Nanobody variants against 60S ribosomal protein L27

The starting design is a nanobody (VHH) that meets eukaryotic 60S ribosomal protein L27 with all three of its CDR loops. All structures and changes in binding described here come from a computational model, and none has been observed in an experiment.

Target sequence: MVKFLKPNKAVVLLQGRFAGRKAVIVRSFDDGTRDRPYGHCLVAGIAKYPKKVIRKDSAKKTAKKSRVKAFIKLVNYNHIMPTRYTLDVDLKDVVSPDVLQSRDKKVTAAKETKKKLEERFKTGKNRWFFSKLRF

Starting nanobody: QVQLAETGGGLVQPGGARTLSCAASESILFAFKLGWYRQAPGKPRELVAEILGLAITTYGDSLKGRFTISRDNAANTVNLQMNNLAPEDTALYYCNAVYLEDDGLVDYWGQGTQVTVSS

A model of the two together, with the target as the first chain:
């Protein structure tokens, strides 16, 4: 069970403000921490999904449709659903637990995460991750 | 295509206990939700118990304490322990599993197992 909750695993959040949203694990704390003495993980996820891009769209329209809004959150293992999918976007250099202790750092980390996710979306890879879950 | 098979139903004396088991044809480790529902004659189907994700349980009204849902990942089953059974618990009990598939969440249901508590 815990071995499937490792960095680059794609998950779906089950509770909270972002319930139903797809996210990727950046770092896992299987044994917890002092402040959170339970299994939890740092995730980066999609707050606003990009829209479908079609071949006839102008460059400006394509750029607008490709926008992503990201969030960063610590999540209890019980509040995520692991999936079989992975997302190998390197986020560990911009997302860490300490960015969550400052609004300015959190905003900066979310902006850098957004940039990396938008770059991946534009490659056409990981289509499942960038699609809204039908509920 | 996920198939669910319930076992453990039958006739039970009042105050008795019974364990229902549901075997799934796919790994329940990746089930989004696992649950037990029941339907008595002339009544709508109602929630008995469910597990959301790995461990978040919810029980139908007044059933917590008497009924316990659990998952057995090694056996790939979801189980319902029922204690202190009463005639009001007589119903057809259904296993439900919701899997996350490529197109979204898909519900699967078993055919049901009858539990009858003698009056």
């Amino acid at each position: 069970m815990v071995k499937f909750l490792k960095p680059n695993k794609a998950v779906v959040l089950l509770q909270g403000r972002f319930a139903g949203r797809k996210a990727v694990i950046v770092r896992s704390f299987d044994d917890g921490t002092r402040d959170r003495p339970y299994g939890h993980c740092l995730v980066a996820g999609i707050a606003k999904y990009p829209k479908k891009v079609i071949r006839k769209d102008s460059a400006k329209k394509t750029a607008k449709k490709s926008r992503v809004k990201a969030f960063i959150k610590l999540v209890n293992y019980n509040h995520i659903m692991p999936t079989r999918y992975t997302l190998d976007v390197d986020l560990k250099d911009v997302v860490s637990p300490d960015v969550l202790q400052s609004r300015d750092k959190k905003v900066t980390a979310a902006k850098e995460t957004k940039k990396k996710l938008e770059e991946r979306f534009k490659t056409g890879k990981n289509r499942w991750f960038f699609s809204k879950l039908r509920f | 295509q996920v198939q669910l098979a319930e076992t453990g139903g039958g006739l039970v004396q009042p105050g008795g206990a019974r364990t229902l088991s549901c075997a799934a044809s796919e790994s329940i480790l990746f089930a989004f939700k696992l649950g037990w529902y029941r339907q008595a004659p002339g009544k709508p189907r109602e929630l008995v118990a469910e597990i959301l994700g790995l461990a978040i349980t919810t029980y139908g009204d007044s059933l917590k304490g008497r009924f316990t849902i659990s998952r057995d990942n090694a056996a790939n089953t979801v189980n319902l322990q029922m204690n202190n059974l009463a005639p009001e618990d007589t119903a057809l009990y259904y296993c439900n599993a919701v899997y996350l598939e490529d197109d979204g969440l898909v519900d699967y249901w078993g055919q049901g197992t009858q539990v009858t508590v003698s009056s």

Residues are numbered sequentially along each chain, without an antibody numbering scheme. In CDR1, Leu29 rests on the target's Met1 and Phe4, Phe30 on its Phe4 and Arg84, and Phe32 on its Leu14, Met81 and Phe135. In CDR2, Leu52 meets the target's Leu14, Leu54 its Met1, Ala55 its Asn78, and Ile56 its Gln15 and His79. In CDR3, Leu100 lies against the target's Thr83 and Trp128, Asp102 hydrogen-bonds to its Tyr85, and Leu105 touches its Phe135.

Every edit is made to the nanobody. Each variant is built on and compared with the reference, the best design up to that point, beginning with the starting design.

Variant 1. What happens on changing glycine 104 to arginine in CDR3? Prediction: The variant is expected to bind more tightly and becomes the reference. The glycine has no lasting contact, and the arginine only grazes the target's Arg134, so the larger changes lie next door. The nanobody's Asp103 gains a salt bridge to the target's Lys22, and both Asp103 and the backbone of Asp102 now hydrogen-bond to the target's Trp128. In exchange, Asp102 loses the target's Tyr85, Leu100 leaves Trp128, and Leu52 loosens from Leu14. Replacing a flexible glycine may settle the loop into a shape that better presents its polar groups.

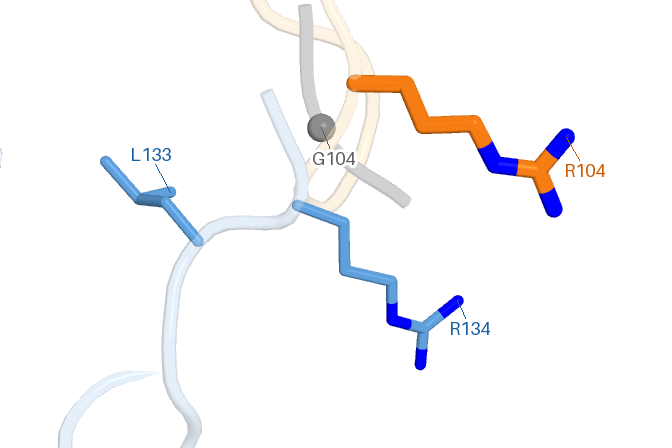
Glycine 104 to arginine near the target's Leu133 and Arg134, with the old side chain gray, the new one orange and target residues blue. Only one of the repeated predictions is pictured each time, with dashes for its possible hydrogen bonds; only those that persist from model to model count as bonds in the text.

Variant 2. How does the design respond to leucine 29 to phenylalanine together with phenylalanine 32 to valine, both in CDR1? Prediction: It is predicted to bind far more weakly, and the reference stays. Leu29 lies on the target's Phe4, and Phe32 covers its Leu14 and Met81, but the variant has no reliable placement from which to read new contacts. Valine may be too short to replace the ring, or the extra bulk at 29 may interfere. The paired edits cannot separate these explanations.

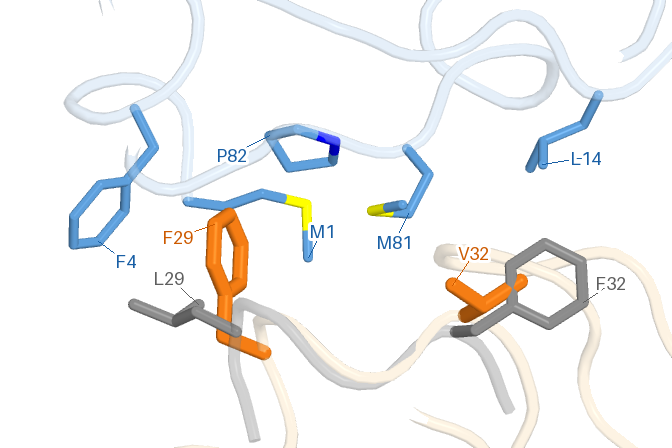
Leucine 29 to phenylalanine and phenylalanine 32 to valine, with the target's Met1, Phe4, Leu14, Met81 and Pro82.

Variant 3. What follows from phenylalanine 32 to tyrosine in CDR1 plus aspartate 103 to asparagine in CDR3? Prediction: The pair is computed to bind more tightly, and both edits pass into the reference. Tyrosine keeps the ring on the target's Leu14 and Met81. At 103, the salt bridge to the target's Lys22 becomes a hydrogen bond, while the hydrogen bond to Trp128, the packing on Leu133 and the backbone pairing with Arg134 remain. The bond to the target's Ser131 and the packing on Arg134 disappear. A neutral amide seems sufficient here, perhaps because it is easier to shield from water than a charge, but neither edit can be credited alone.

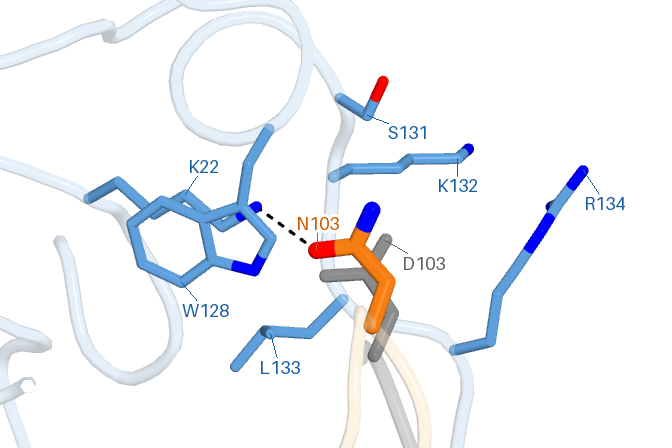
Aspartate 103 to asparagine among the target's Lys22, Trp128 and Ser131 through Arg134.

Variant 4. What is the effect of isoleucine 56 to threonine in CDR2? Prediction: Modelled binding is about the same, so the reference keeps isoleucine. Ile56 leans on the target's Gln15, whereas threonine hydrogen-bonds to the backbone of its Asn78. Both side chains branch close to the backbone, and this polar part of the target appears to accept either packing or a hydroxyl bond.

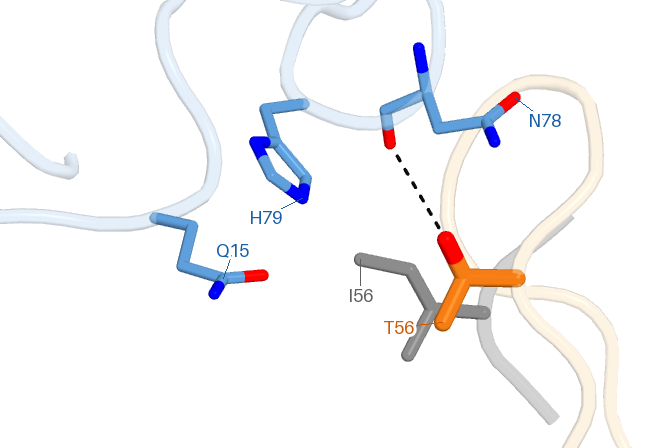
Isoleucine 56 to threonine beside the target's Gln15, Asn78 and His79.

Variant 5. How does glycine 53 to asparagine, in CDR2, fare? Prediction: This variant is predicted to bind much more weakly and is set aside. Glycine just brushes the target's Leu14. Asparagine also comes near its Ile80, Met81 and Pro82 without packing firmly on any of them, and the nanobody's Ile56 loses its hold on the target's Gln15. A side chain here probably crowds the target's strand or disturbs a loop shape that depends on glycine.

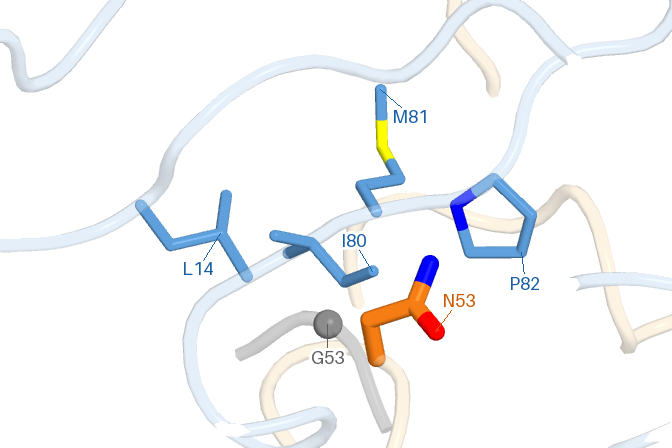
Glycine 53 to asparagine, with the target's Leu14, Ile80, Met81 and Pro82.

Variant 6. What if CDR1 takes both phenylalanine 30 to serine and tyrosine 32 to arginine? Prediction: The model has it binding far more weakly, and neither edit is kept. In the reference, Phe30 lies across the target's Pro82, Thr83 and Arg84, and Tyr32 sits on its Leu14 and Met81. The variant cannot be placed with confidence. Serine offers little surface and arginine brings charge to a nonpolar patch, so either substitution could be responsible.

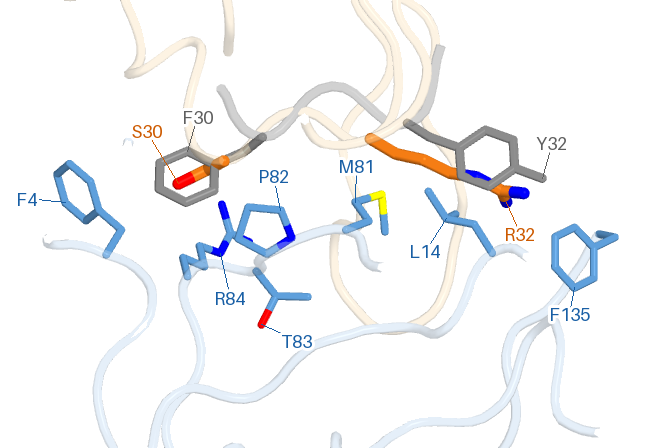
Phenylalanine 30 to serine and tyrosine 32 to arginine, with the target's Phe4, Leu14, Met81 through Arg84, and Phe135.

Variant 7. What does serine 27 to arginine do in CDR1? Prediction: Binding is computed to be essentially unchanged, and the reference stands. Neither side chain keeps contact with the target. The nanobody's Leu29 picks up the target's Pro82, with no evident benefit. Position 27 probably lies far enough outside the interface for a long, charged side chain to stay in water.

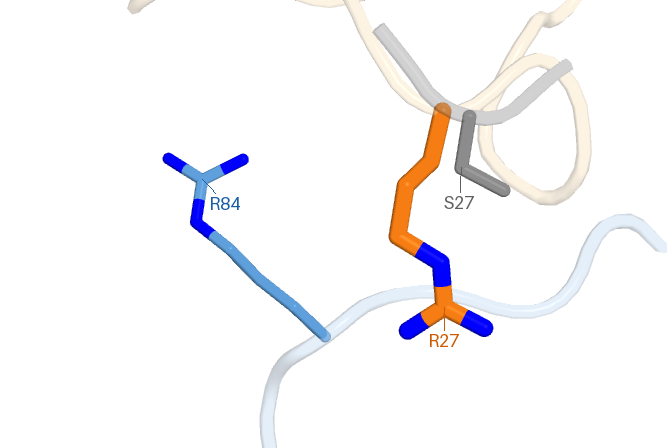
Serine 27 to arginine, shown with the target's Arg84.

Variant 8. What comes of tyrosine 32 to proline? Prediction: The variant is expected to bind far more weakly, so tyrosine stays. Proline still touches the target's Met81 but no longer reaches its Leu14. Its small ring folds back onto the backbone, which likely leaves part of the nonpolar patch uncovered and may also constrain CDR1.

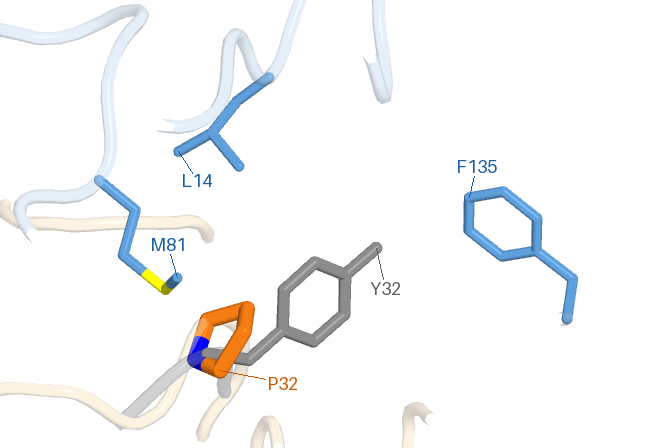
Tyrosine 32 to proline, with the target's Leu14, Met81 and Phe135.

Variant 9. How does leucine 100 to arginine, in CDR3, affect the design? Prediction: It is modelled as binding much more weakly and is dropped. Leu100 nestles against the target's Met81 and Leu133, whereas the arginine variant finds no dependable binding position. These hydrophobic neighbours offer nothing to balance a positive charge, and the longer side chain may not fit between them.

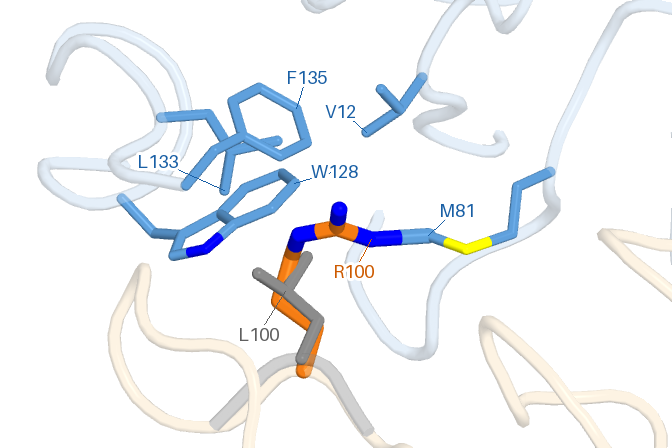
Leucine 100 to arginine, with the target's Val12, Met81, Trp128, Leu133 and Phe135.

Variant 10. What happens with tyrosine 32 to aspartate? Prediction: The nanobody is predicted to bind far more weakly, leaving the reference in place. Tyrosine covers the target's Leu14 and Met81, but with aspartate the model settles on no trustworthy arrangement. Although the target is rich in basic residues, this patch is oily. A short carboxylate would presumably give up its water while supplying little packing in return.

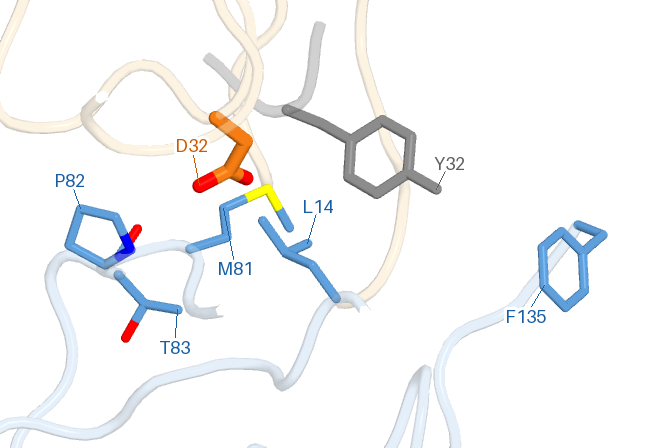
Tyrosine 32 to aspartate, with the target's Leu14, Met81, Pro82, Thr83 and Phe135.

Variant 11. What is the result of tyrosine 32 to histidine? Prediction: Here the model expects the design to bind much more weakly, and the edit is not kept. Like proline, histidine retains the target's Met81 and loses its Leu14. Aromatic character alone therefore seems insufficient, since this smaller, more polar ring does not span the patch as phenylalanine and tyrosine do.

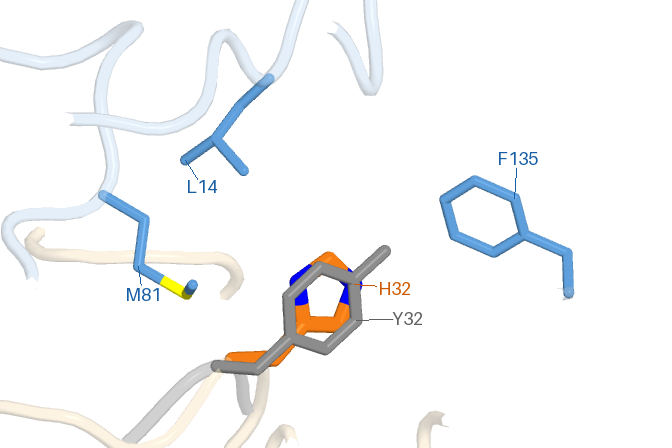
Tyrosine 32 to histidine, with the target's Leu14, Met81 and Phe135.

Variant 12. How do tyrosine 32 to asparagine and, in CDR3, leucine 105 to isoleucine act together? Prediction: The combination is computed to bind far more weakly, and the reference holds. Tyr32 normally rests on the target's Leu14 and Met81, and Leu105 on its Phe135, but the variant's position is too uncertain to assign contacts. A small polar residue at 32 could account for the loss, judging by aspartate and histidine. The effect of isoleucine at 105 remains unknown.

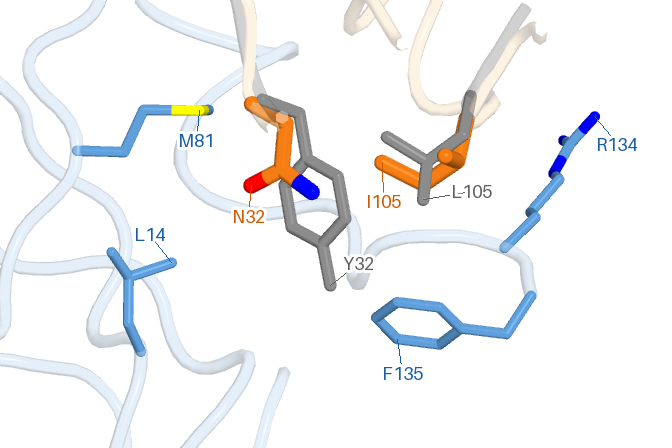
Tyrosine 32 to asparagine and leucine 105 to isoleucine, with the target's Leu14, Met81, Arg134 and Phe135.

Variant 13. What does tyrosine 32 to tryptophan bring? Prediction: The variant is predicted to bind about as tightly as the reference, which keeps tyrosine. Tryptophan holds the target's Leu14 and Met81 and extends to its Val12, Leu133 and Phe135. Meanwhile the nanobody's Ile56 slips from the target's Gln15, and its Leu100 from Met81. The site evidently accepts a larger ring, but the added packing may be offset by what its neighbours give up.

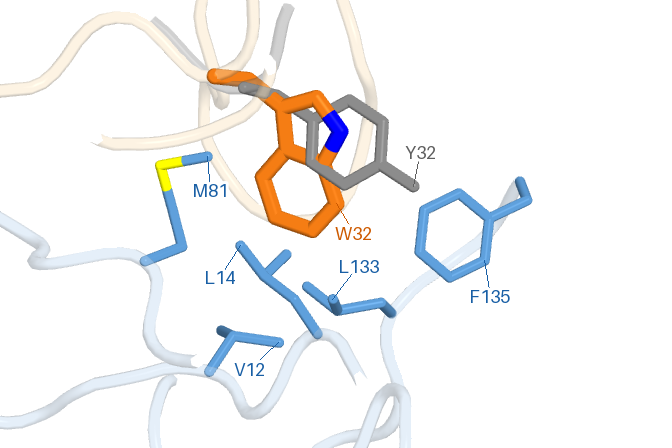
Tyrosine 32 to tryptophan, with the target's Val12, Leu14, Met81, Leu133 and Phe135.

Variant 14. What follows from leucine 52 to valine in CDR2 with leucine 100 to asparagine in CDR3? Prediction: This design is expected to bind much more weakly, and both leucines stay. Position 52 only skims the target's Leu14 before and after. Asn100 keeps the target's Leu133 but loses its Met81. The nanobody's Leu105 gains packing on the target's Leu133 and a backbone hydrogen bond with its Arg134, apparently without compensating. A polar amide in the hydrophobic site at 100 is the likelier cause, though the edits are not tested separately.

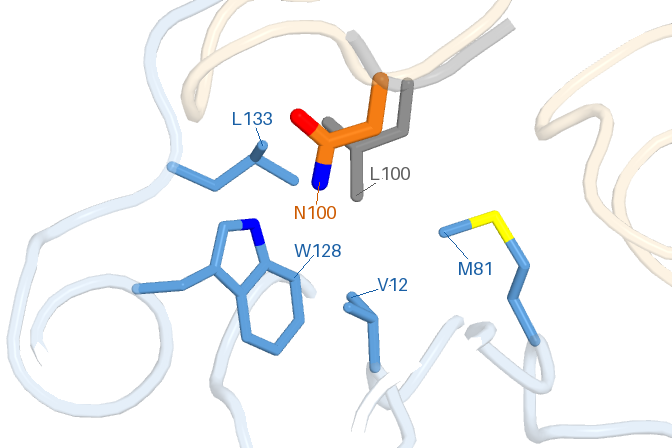
Leucine 100 to asparagine, with the target's Val12, Met81, Trp128 and Leu133.

Variant 15. How does the design take glycine 53 to leucine? Prediction: It is modelled as binding far more weakly, so glycine remains. The glycine sits lightly against the target's Leu14, while the leucine variant yields no convincing placement. Since polar asparagine and nonpolar leucine both cost so much, the limit is probably space or backbone shape rather than polarity.

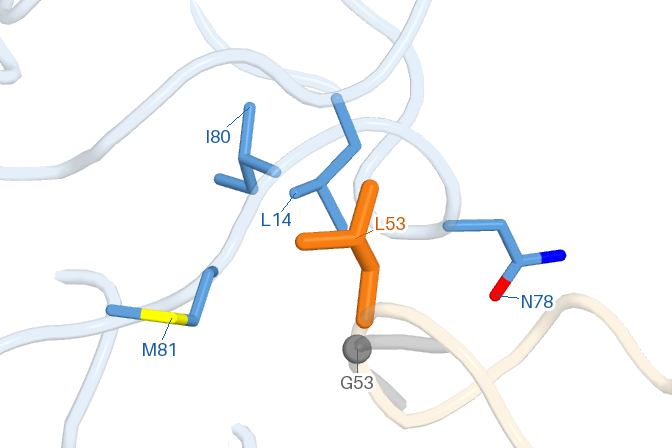
Glycine 53 to leucine, laid onto the reference's pose, with the target's Leu14, Asn78, Ile80 and Met81.

Variant 16. What is the effect of leucine 52 to tyrosine? Prediction: The variant is predicted to bind more weakly and does not replace the reference. Both side chains make only glancing contact with the target's Leu14. The larger ring gains no new partner, and the contacts do not explain the decline.

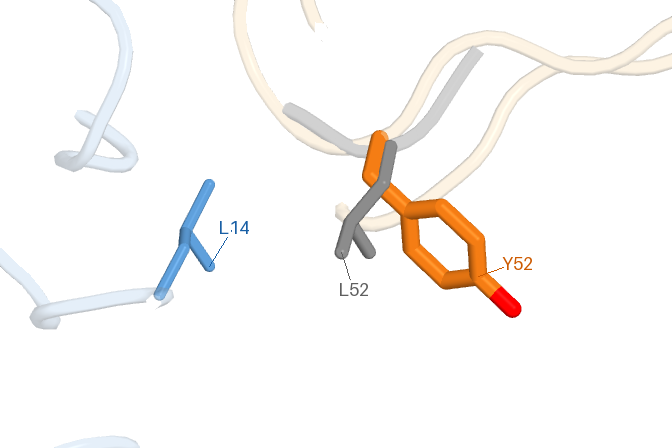
Leucine 52 to tyrosine beside the target's Leu14.

Variant 17. What happens on changing leucine 100 to isoleucine? Prediction: The design is computed to bind more tightly and becomes the reference. Isoleucine keeps the packing on the target's Met81 and Leu133, and the nanobody's Tyr32 now also reaches the target's Phe135. Unlike arginine or asparagine, isoleucine preserves both the size and the nonpolar character of leucine. Its different branching may let the neighbouring side chains fit together more closely.

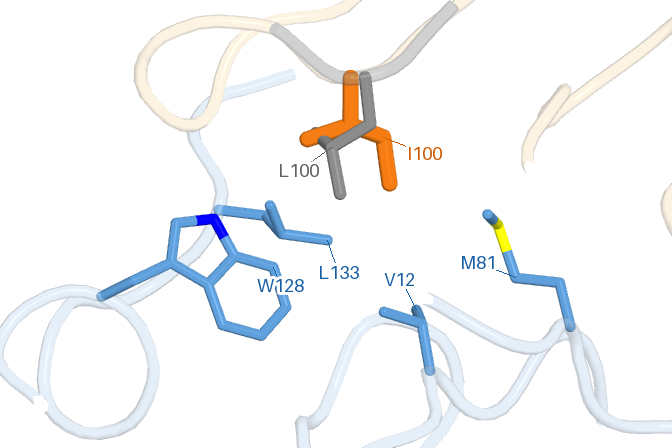
Leucine 100 to isoleucine, with the target's Val12, Met81, Trp128 and Leu133.

Variant 18. What comes of alanine 31 to phenylalanine in CDR1 alongside asparagine 103 to alanine in CDR3? Prediction: The pair is expected to bind far more weakly, and the reference is retained. Position 31 hardly touches the target's Met81 with either side chain. Ala103 keeps the backbone pairing with the target's Arg134 but loses the hydrogen bonds to Lys22 and Trp128 and the packing on Leu133. Elsewhere, the nanobody's Leu54 moves from the target's Phe4 to Met1, and its Arg104 draws away from the similarly charged Arg134. Its Tyr99 and Asp102 backbone gain hydrogen bonds to the target's Arg84 and Trp128, respectively. Losing the side-chain bonds at 103 is a plausible cause, but the bulk at 31 may contribute.

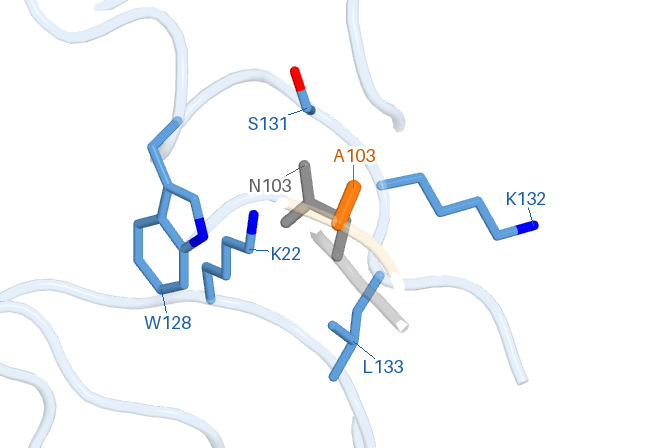
Asparagine 103 to alanine, with the target's Lys22, Trp128, Ser131, Lys132 and Leu133.

The best design overall is variant 17, which carries glycine 104 to arginine, phenylalanine 32 to tyrosine, aspartate 103 to asparagine and leucine 100 to isoleucine. It is predicted to bind far more tightly than the starting design, and its interface is modelled with confidence.

Final nanobody: QVQLAETGGGLVQPGGARTLSCAASESILFAYKLGWYRQAPGKPRELVAEILGLAITTYGDSLKGRFTISRDNAANTVNLQMNNLAPEDTALYYCNAVYIEDNRLVDYWGQGTQVTVSS

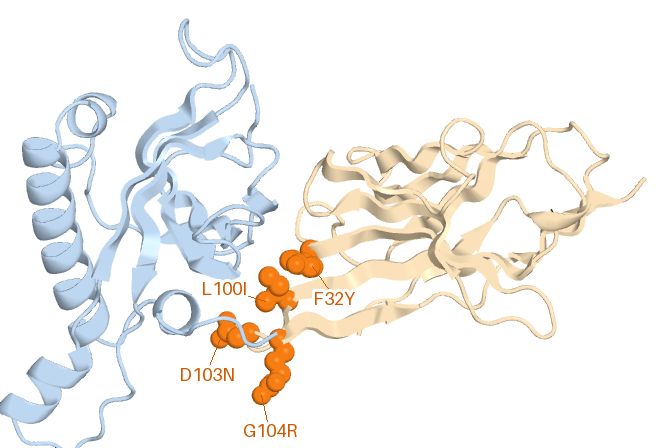
The whole final complex, with the target pale blue, the nanobody pale orange and the side chains that differ from the start as orange spheres.

The predictions favor a binder that covers the target's hydrophobic patch of Leu14, Met81, Leu133 and Phe135. Nanobody position 32 calls for a large aromatic ring, with tyrosine and tryptophan about equal, and position 100 for a branched nonpolar side chain, preferably isoleucine. Around them, the nanobody's Phe30 lies on the target's Pro82 through Arg84, its Leu29 and Leu54 on Phe4, and its Leu105 on Phe135, although none of these is tested alone.

Beside the patch, the predictions favor a side chain at 103, such as asparagine, that hydrogen-bonds to the target's Lys22 and Trp128 while its backbone pairs with Arg134. Arginine is preferred to glycine at 104 despite the like charge nearby, possibly through loop shape. Positions 27 and 56 tolerate the substitutions tried. The changes that the predictions argue against are small or charged residues at 32, charge and probably polarity at 100, tyrosine at 52, and a side chain in place of Gly53.